The target is a helix-turn-helix domain-containing protein from Gammaproteobacteria: MINLIFLNVLRLSNAAPLRVKNCKNELSIFRKFNELIEDHFMEHWSLAQYASHLAITEARLNEICKRLADISSKKLIFDRQMQEAKRLLIFTDDSINEICYQLGFKDPAYFSRFFQRHAGIRPSDFRNQHIQQ

The starting antibody Fv, numbered sequentially along each chain, is: VH: DVQLQESGPSLVKPSQTLSLTCSVTGDVPKNELVSWIRKFPGNRLEYMGFVLNKDKKLYNPSLKSRISITRDTSKNQYYLDLNSVTTEDTATYYCANSGFDYWGQGTLVTVSA VL: DIVLTQSPATLSVTPGNSVSLSCRASQSVDNELHWYQQKSHESPRLLIKYATTLVSGIPSRFSGSGSGTDFTLSINSVETEDFGMYFCQQLGELPYTFGGGTKLEIK

Modelled complex:
């Protein structure tokens, strides 16, 4: 009984049944994808551009991201863009339009809708909630 | 820029649990992967493991039943627990980001009676 | 586990001369190999990633070459701040492993 319970805890701790070969390749791609995001998220690369640099398909990239992180490849990119948007809103006095262009968006109206879709509130409202800092 | 800082006790008795915290600050991606590495006397480095986003965890098989790595994403903190330590677990413990381009300064943990 | 063998264990050099440090893997790791410098009481400093890519902020006198099983870190015209320990790390297969290190010291 104790060995069975212990084995089940170990299996739950490694919840995804990762094979060493598959895990090795997928972890490498996932690590490289995150490095590319950090380098290029303000350049607004398409998923096709990311996948091409990784020598895989968009579908394969998305499968890897979902398997390893339970997050789509697009969501990972959007999360990094949103993190920087939030940082600029909280820690600078830059206008919403200036932040839009600093993040590589071309249209402030689109940026505001993008932000609201992902944060649940408008950029200006987000800033006002956090201005105590 | 990303900053990592290890904290925890510098002295632990044999058979106890070694518990360390890695605090991550700066411009950190929400889904940052953090690894634990230790350096033994004599300059041997050992990769201990990491936690993937959410509940997925991968550990060095040499430590499998003794190690637990967890995270608190709201605090950007990562926790290492190593159970049933012996003097052979005396080492400097590091945390590092997924790219290994940022490391904490390291914390020396001595296991001694 | 993949074993990384670094040679020589110690390398004595006069500043201004060039050196090469070797790391050999027990099986292919493709280009998944990193090089680190570690000085006394400091954490490791990433110098080269993916065998050949110089990390931003690292002096251009450092370079990396090789793929598969045989890798080299080269330091052109060693400076006094370069003395310390050098480690390679493979990321081709879990668990990730490190070499035993090469100590670079003043001759």
């Amino acid at each position: 009984m104790i060995n069975l319970i212990f084995l089940n805890v170990l299996r739950l701790s490694n919840a995804a049944p990762l094979r060493v070969k598959n895990c090795k390749n997928e972890l490498s791609i996932f690590r490289k994808f995150n490095e590319l995001i950090e380098d290029h998220f303000m350049e607004h690369w398409s998923l096709a551009q990311y996948a091409s640099h990784l020598a895989i398909t968009e579908a394969r990239l998305n499968e890897i991201c979902k398997r390893l992180a339970d997050i789509s490849s697009k969501k990972l990119i959007f999360d990094r863009q949103m993190q920087e948007a939030k940082r600029l809103l909280i820690f600078t006095d830059d206008s919403i339009n200036e932040i839009c262009y600093q993040l590589g968006f071309k249209d402030p109206a689109y940026f505001s809708r993008f932000f609201q879709r992902h944060a649940g509130i408008r950029p200006s409202d987000f800033r006002n909630q956090h201005i105590q800092q | 820029d990303v900053q990592l800082q290890e904290s925890g006790p510098s002295l632990v008795k044999p058979s106890q649990t070694l518990s360390l915290t890695c605090s991550v600050t700066g411009d950190v991606p929400k889904n940052e992967l953090v690894s634990w590495i230790r350096k033994f006397p004599g300059n041997r480095l050992e990769y201990m493991g990491f936690v993937l986003n959410k509940d997925k965890k991968l550990y060095n098989p040499s430590l499998k039943s003794r190690i637990s790595i967890t995270r608190d994403t709201s605090k950007n903190q990562y926790y290492l627990d190593l159970n049933s330590v012996t003097t052979e677990d005396t080492a400097t413990y590091y945390c590092a980001n997924s790219g290994f381009d940022y490391w904490g300064q390291g914390t020396l943990v001595t296991v001694s009676a | 586990d993949i074993v990384l063998t670094q040679s020589p264990a110690t390398l004595s050099v006069t500043p201004g001369n060039s050196v090469s440090l070797s790391c050999r893997a027990s099986q292919s790791v493709d280009n998944e190999l990193h090089w680190y410098q570690q000085k006394s009481h400091e954490s490791p400093r990433l110098l080269i990633k993916y065998a050949t890519t110089l990390v931003s902020g690292i002096p251009s006198r450092f370079s990396g070459s090789g793929s598969g099983t045989d890798f080299t870190l080269s330091i052109n015209s060693v400076e006094t701040e370069d003395f310390g320990m050098y480690f390679c790390q493979q990321l081709g297969e879990l668990p990730y492993t490190f070499g035993g290190g090469t100590k670079l010291e003043i001759k």

Every structure and outcome here is a model's prediction, not an experimental result.

## Light E32N

Light E32 hydrogen-bonds to target S28 and forms salt bridges with target R31 and K32. Is the E32N variant predicted to bind more tightly than the starting design?

No, less tightly, and it cannot be placed reliably on the target. Asparagine is shorter and neutral, so it probably gives up the attraction to this basic patch. The start remains the working design.

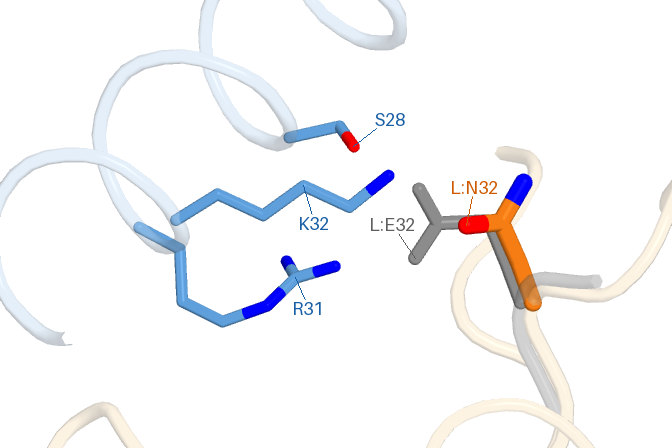
Light E32N laid onto the earlier pose, with the old side chain gray, the new one orange and target S28, R31 and K32 blue. These views use one predicted model apiece and draw its polar contacts as dashes; the discussion ignores those that don't recur across predictions.

## Heavy D55Y

Heavy D55, in CDR-H2, has no lasting contact with the target. Is predicted binding better after D55Y, or not?

It is worse, and the binding geometry becomes uncertain. The contacts do not explain why.

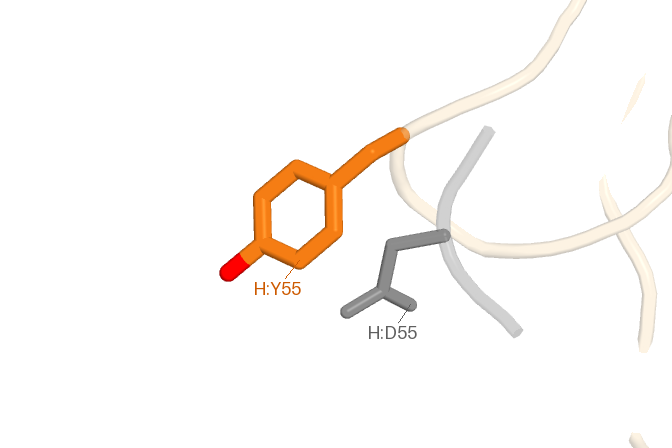
Heavy D55Y, with no target residue near enough to draw.

## Light L91R

Light L91, in CDR-L3, rests against target R31. Does L91R give better computed affinity than the working design has?

No, poorer affinity, with no dependable placement. Leucine can lie along the hydrocarbon stem of an arginine, whereas a second arginine probably brings repulsion.

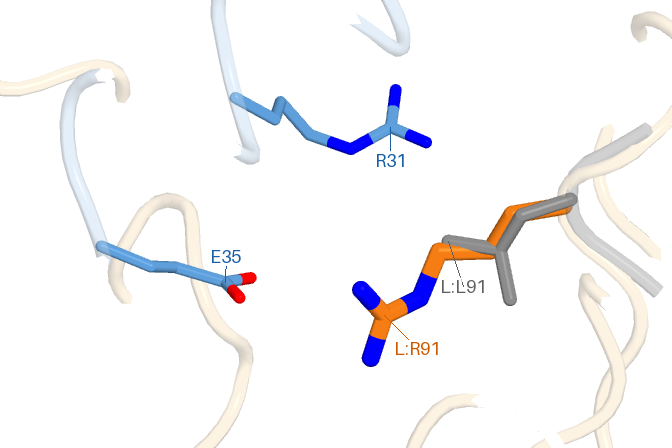
Light L91R beside target R31 and E35.

## Light Y50R

Light Y50, in CDR-L2, hydrogen-bonds to target R31 and E35 and lies against target K32 and E35. Might Y50R make this a weaker binder?

Yes, the prediction is weaker, and the docking is unsettled. Arginine could pair with target E35, but losing the ring and adding positive charge beside two basic residues likely costs more.

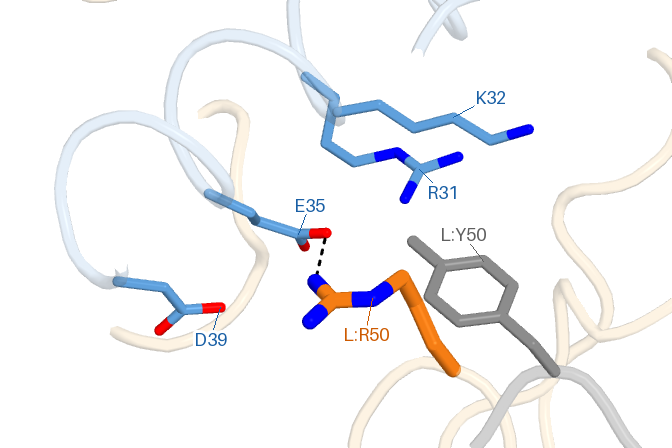
Light Y50R with target R31, K32, E35 and D39.

## Heavy V28N

Heavy V28, in CDR-H1, hydrogen-bonds through its backbone to target Q83. Is the V28N variant expected to bind less or more avidly than the working design?

Less avidly, and no clear arrangement emerges. Asparagine has the same backbone groups, so that bond alone does not explain the loss. Branched, nonpolar valine may help shape the loop.

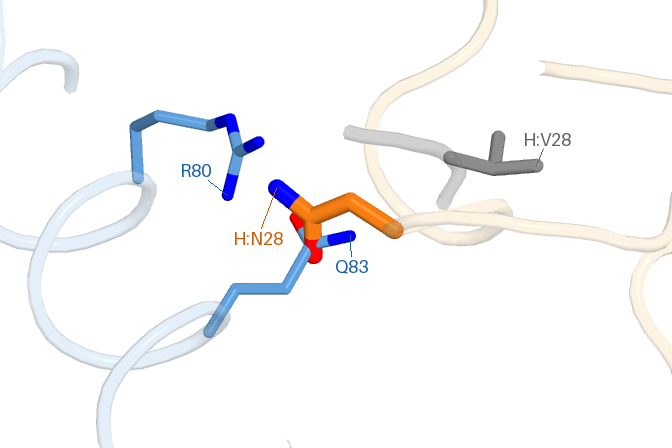
Heavy V28N laid onto the earlier pose, near target R80 and Q83.

## Light L91H

L91H puts a polar ring where light L91 meets target R31. Does this variant bind more tightly in the model than the working design?

No, less tightly, and its position on the target is doubtful. Both histidine and arginine fall short here, suggesting a preference for a nonpolar side chain.

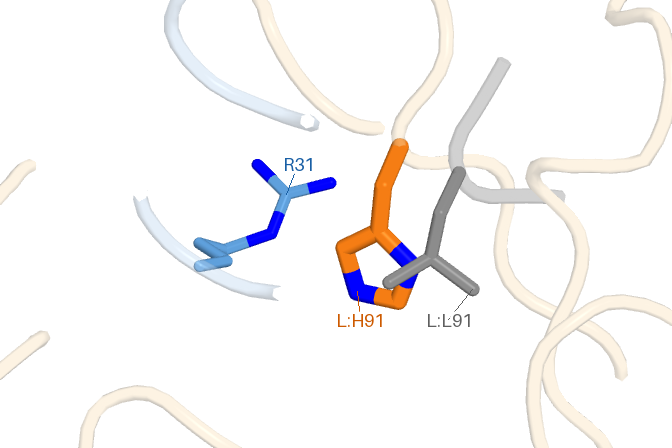
Light L91H next to target R31.

## Heavy L58W

Heavy L58, in CDR-H2, only grazes target C23. Is modelled binding better after L58W, or not?

Better, yes. The tryptophan finds no consistent partner on the target, so the contacts leave the gain unexplained. L58W joins the working design.

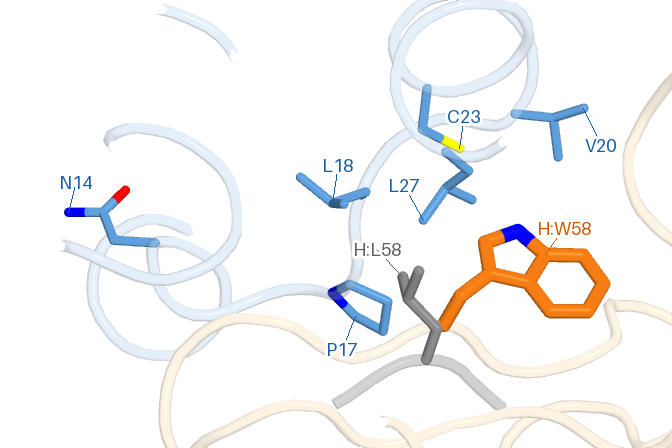
Heavy L58W with target N14, P17, L18, V20, C23 and L27.

## Light L91A

L91A trims light L91, which leans on target R31, to a methyl group. Does it give better predicted affinity than the working design has?

No, far poorer affinity, and the complex is ill defined. Being nonpolar is apparently not enough: the position also seems to need leucine's bulk to reach target R31.

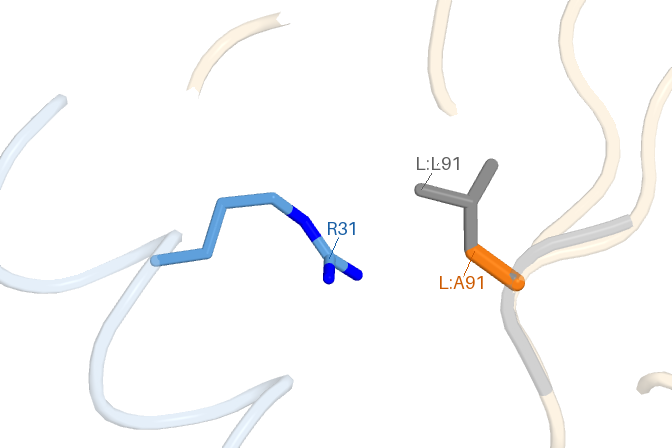
Light L91A laid onto the earlier pose, beside target R31.

## Heavy G99T

Heavy G99, in CDR-H3, lightly brushes target R31 and E35. Would you expect G99T to weaken binding?

Binding is predicted to be much weaker, with no trustworthy docking. With its present neighbours, the loop may struggle to accommodate a branched residue in place of flexible glycine.

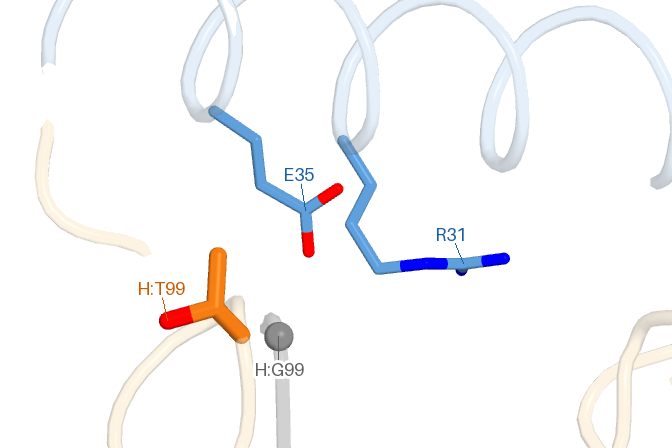
Heavy G99T near target R31 and E35.

## Heavy L33Y

Heavy L33, in CDR-H1, just reaches target L27. Does the L33Y variant bind less or more avidly than the working design?

About equally avidly, by prediction. The tyrosine settles against target F30 and heavy D27 gains a salt bridge to target R80, but heavy L52 loses its own contact with F30. These changes may cancel, and the working design stays as it is.

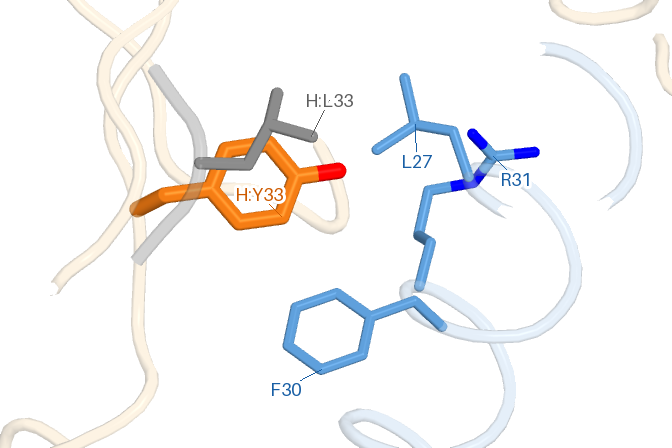
Heavy L33Y with target L27, F30 and R31.

## Heavy L33Y + S98W + G99T + light E93D

Heavy L33 skims target L27, heavy S98 skims target R31, and heavy G99 sits at the edge of target R31 and E35. Light E93 lies against target K24 and forms a salt bridge with it. Is heavy L33Y + S98W + G99T + light E93D predicted to bind more tightly than the working design?

Yes, more tightly, and all four substitutions are carried forward. In a shifted pose, heavy W98 covers target L27, F30 and R31, and its backbone hydrogen-bonds to R31. Heavy Y33 meets target F30, heavy T99 meets target E35, and light D93 touches target K24 without the salt bridge. New hydrogen bonds link heavy D27, N31 and N53 to target Q83, D79 and A69 respectively, while light E32 and Y50 lose their polar links to target R31.

A broad ring plausibly suits this nonpolar stretch of helix, though this variant cannot divide the credit. Context matters: G99T, very costly alone, is accommodated in this company.

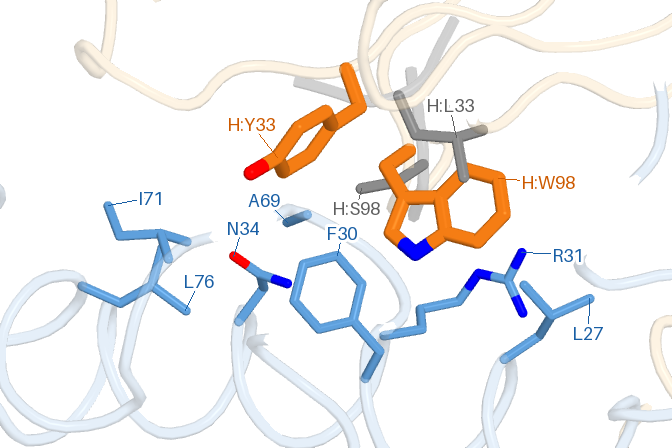
Heavy S98W + L33Y with target L27, F30, R31, N34, A69, I71 and L76.

## Heavy Y33F + L52R + N53T + light D93S

Heavy Y33 contacts target F30, heavy L52 contacts target L68, and light D93 contacts target K24. Heavy N53 touches target A69 and hydrogen-bonds to its backbone. Is computed binding better after heavy Y33F + L52R + N53T + light D93S, or not?

It is far worse, with no reliable placement. A charged arginine against nonpolar target L68 is a plausible cause, but any of the four substitutions could contribute.

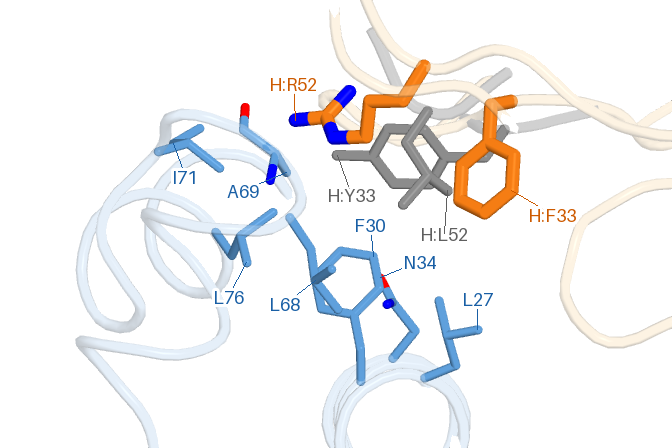
Heavy L52R + Y33F laid onto the earlier pose, with target residues including F30, L68 and A69.

## Heavy N53S

N53S shortens the heavy CDR-H2 side chain that touches target A69 and bonds to its backbone. Does it give better modelled affinity than the working design has?

Yes, better affinity, and it is kept. Serine stays against target A69 and hydrogen-bonds to target D70. Heavy K56 gains a salt bridge to the same aspartate, and heavy N31 now lies against target D79. A smaller polar residue may let the binder and target loops fit more closely.

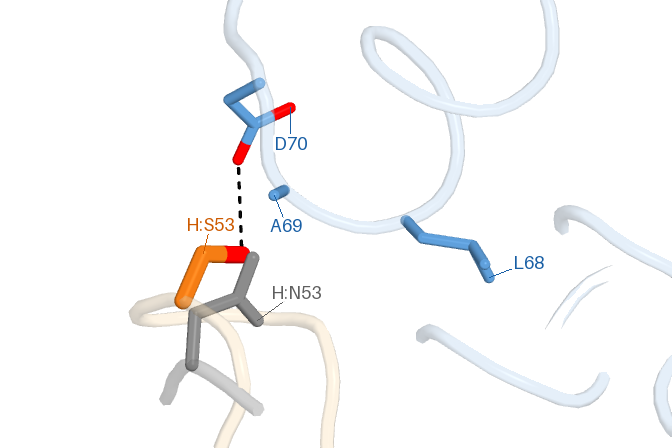
Heavy N53S beside target L68, A69 and D70.

## Heavy W98S

Heavy W98 spans target L27, F30 and R31, with a backbone hydrogen bond to R31. Might W98S, which restores the original serine, make a weaker binder?

Yes, a far weaker one in the model. Serine hardly reaches target R31, the pose moves, and heavy D27 trades its salt bridge with target R87 for one with R80. This substitution isolates the tryptophan, which likely anchors the interface and stays in the working design.

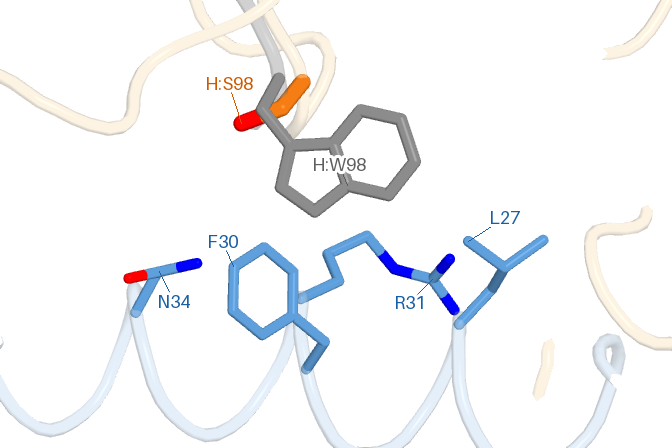
Heavy W98S with target L27, F30, R31 and N34.

## Heavy D27F

Heavy D27 touches target R87 and forms a salt bridge with it, bonds through its backbone to target Q83, and sits near the like charge of target E84. Is the D27F variant expected to bind less or more avidly than the working design?

About equally avidly, so it is not adopted. The pose shifts, and phenylalanine keeps the backbone bond while lying against target Q83, R87, I90 and F91. Added packing and relief from repulsion may just offset the loss of the salt bridge and of heavy N31's packing against target D79.

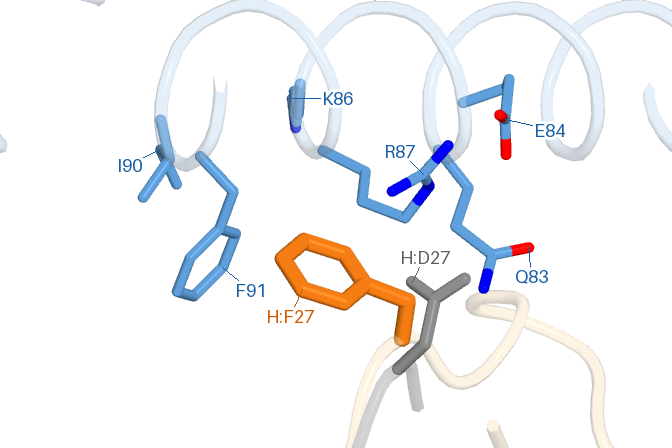
Heavy D27F with target Q83, E84, K86, R87, I90 and F91.

## Heavy V28L + F50L + S53G + W58Y

Heavy V28 grazes target Q83, and heavy W58 grazes target L18 and V20. Heavy F50 rests on target L27, while heavy S53 touches target A69 and hydrogen-bonds to target D70. Is V28L + F50L + S53G + W58Y predicted to bind more tightly than the working design?

No, far less tightly. In the altered pose, heavy L28 and G53 make backbone hydrogen bonds to target Q83 and L68 respectively, but heavy L50 and Y58 hold no stable contact. Target L27 loses its packing with both heavy F50 and W98. That may explain the drop, though no single substitution can be blamed.

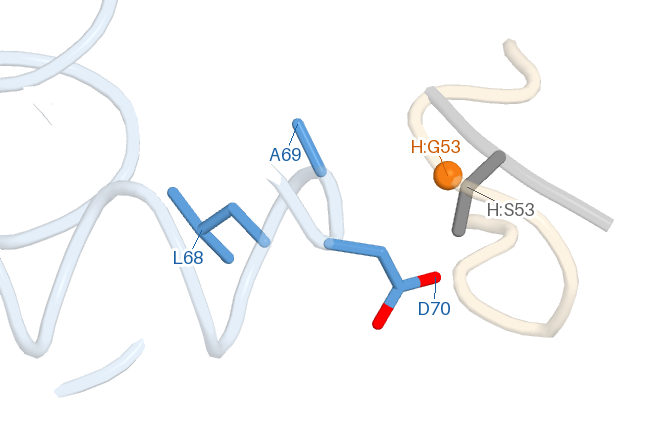
Heavy S53G near target L68, A69 and D70.

## Heavy K56M

Heavy K56, in CDR-H2, lies against target L68 and forms a salt bridge with target D70. Is predicted binding better after K56M, or not?

Better, yes, and K56M is kept. Methionine gives up the salt bridge and lies along target R67 and L68. As the pose adjusts, heavy V28 packs against and bonds to target Q83, while heavy D27 reaches target F91 but loses its polar links to Q83 and R87. Flexible nonpolar packing seems worth more here than the charge pair.

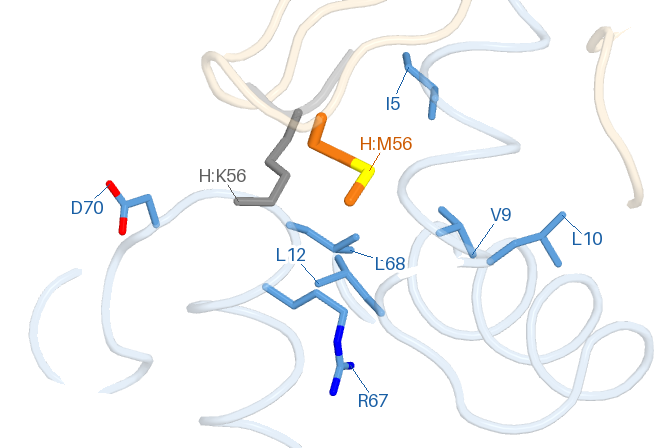
Heavy K56M with target I5, V9, L10, L12, R67, L68 and D70.

## What this target wants

The best design carries heavy L33Y + N53S + K56M + L58W + S98W + G99T + light E93D. It has a confidently modelled interface and is predicted to bind far better than the start.

Its sequence is: VH: DVQLQESGPSLVKPSQTLSLTCSVTGDVPKNEYVSWIRKFPGNRLEYMGFVLSKDMKWYNPSLKSRISITRDTSKNQYYLDLNSVTTEDTATYYCANWTFDYWGQGTLVTVSA VL: DIVLTQSPATLSVTPGNSVSLSCRASQSVDNELHWYQQKSHESPRLLIKYATTLVSGIPSRFSGSGSGTDFTLSINSVETEDFGMYFCQQLGDLPYTFGGGTKLEIK

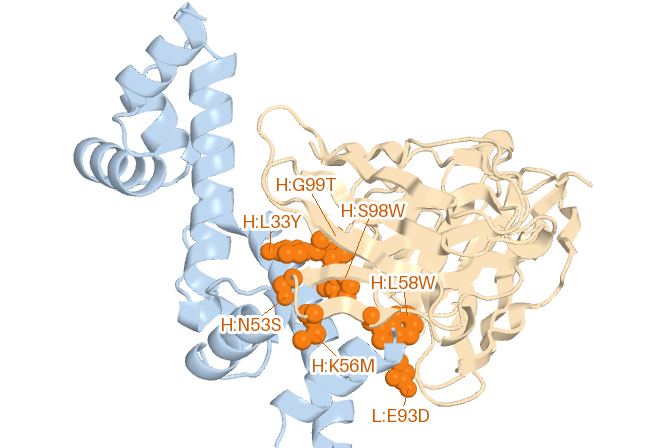
The final complex, with the target pale blue, the binder pale orange and side chains that differ from the start as orange spheres.

The predictions favor aromatic cover over target L27, F30 and R31. Heavy W98 has the clearest support, flanked by heavy F50 and Y33, with leucine at light 91 against target R31. Nearby, light E32 pairs with target K32, and light Y50 and K49 engage target E35. Heavy T99 also touches that glutamate, but fares well only in designs containing heavy W98.

Along target R67 to D70, they favor nonpolar heavy L52 and M56 with small, polar S53. Tryptophan is preferred to leucine at heavy 58, for no evident contact reason. Heavy V28 holds target Q83, while heavy 27 accepts aspartate or phenylalanine.

They disfavor arginine at light 50 or 91 beside the target's basic patch, histidine or alanine at light 91, asparagine at light 32 or heavy 28, tyrosine at heavy 55, and giving up the large ring at heavy 98.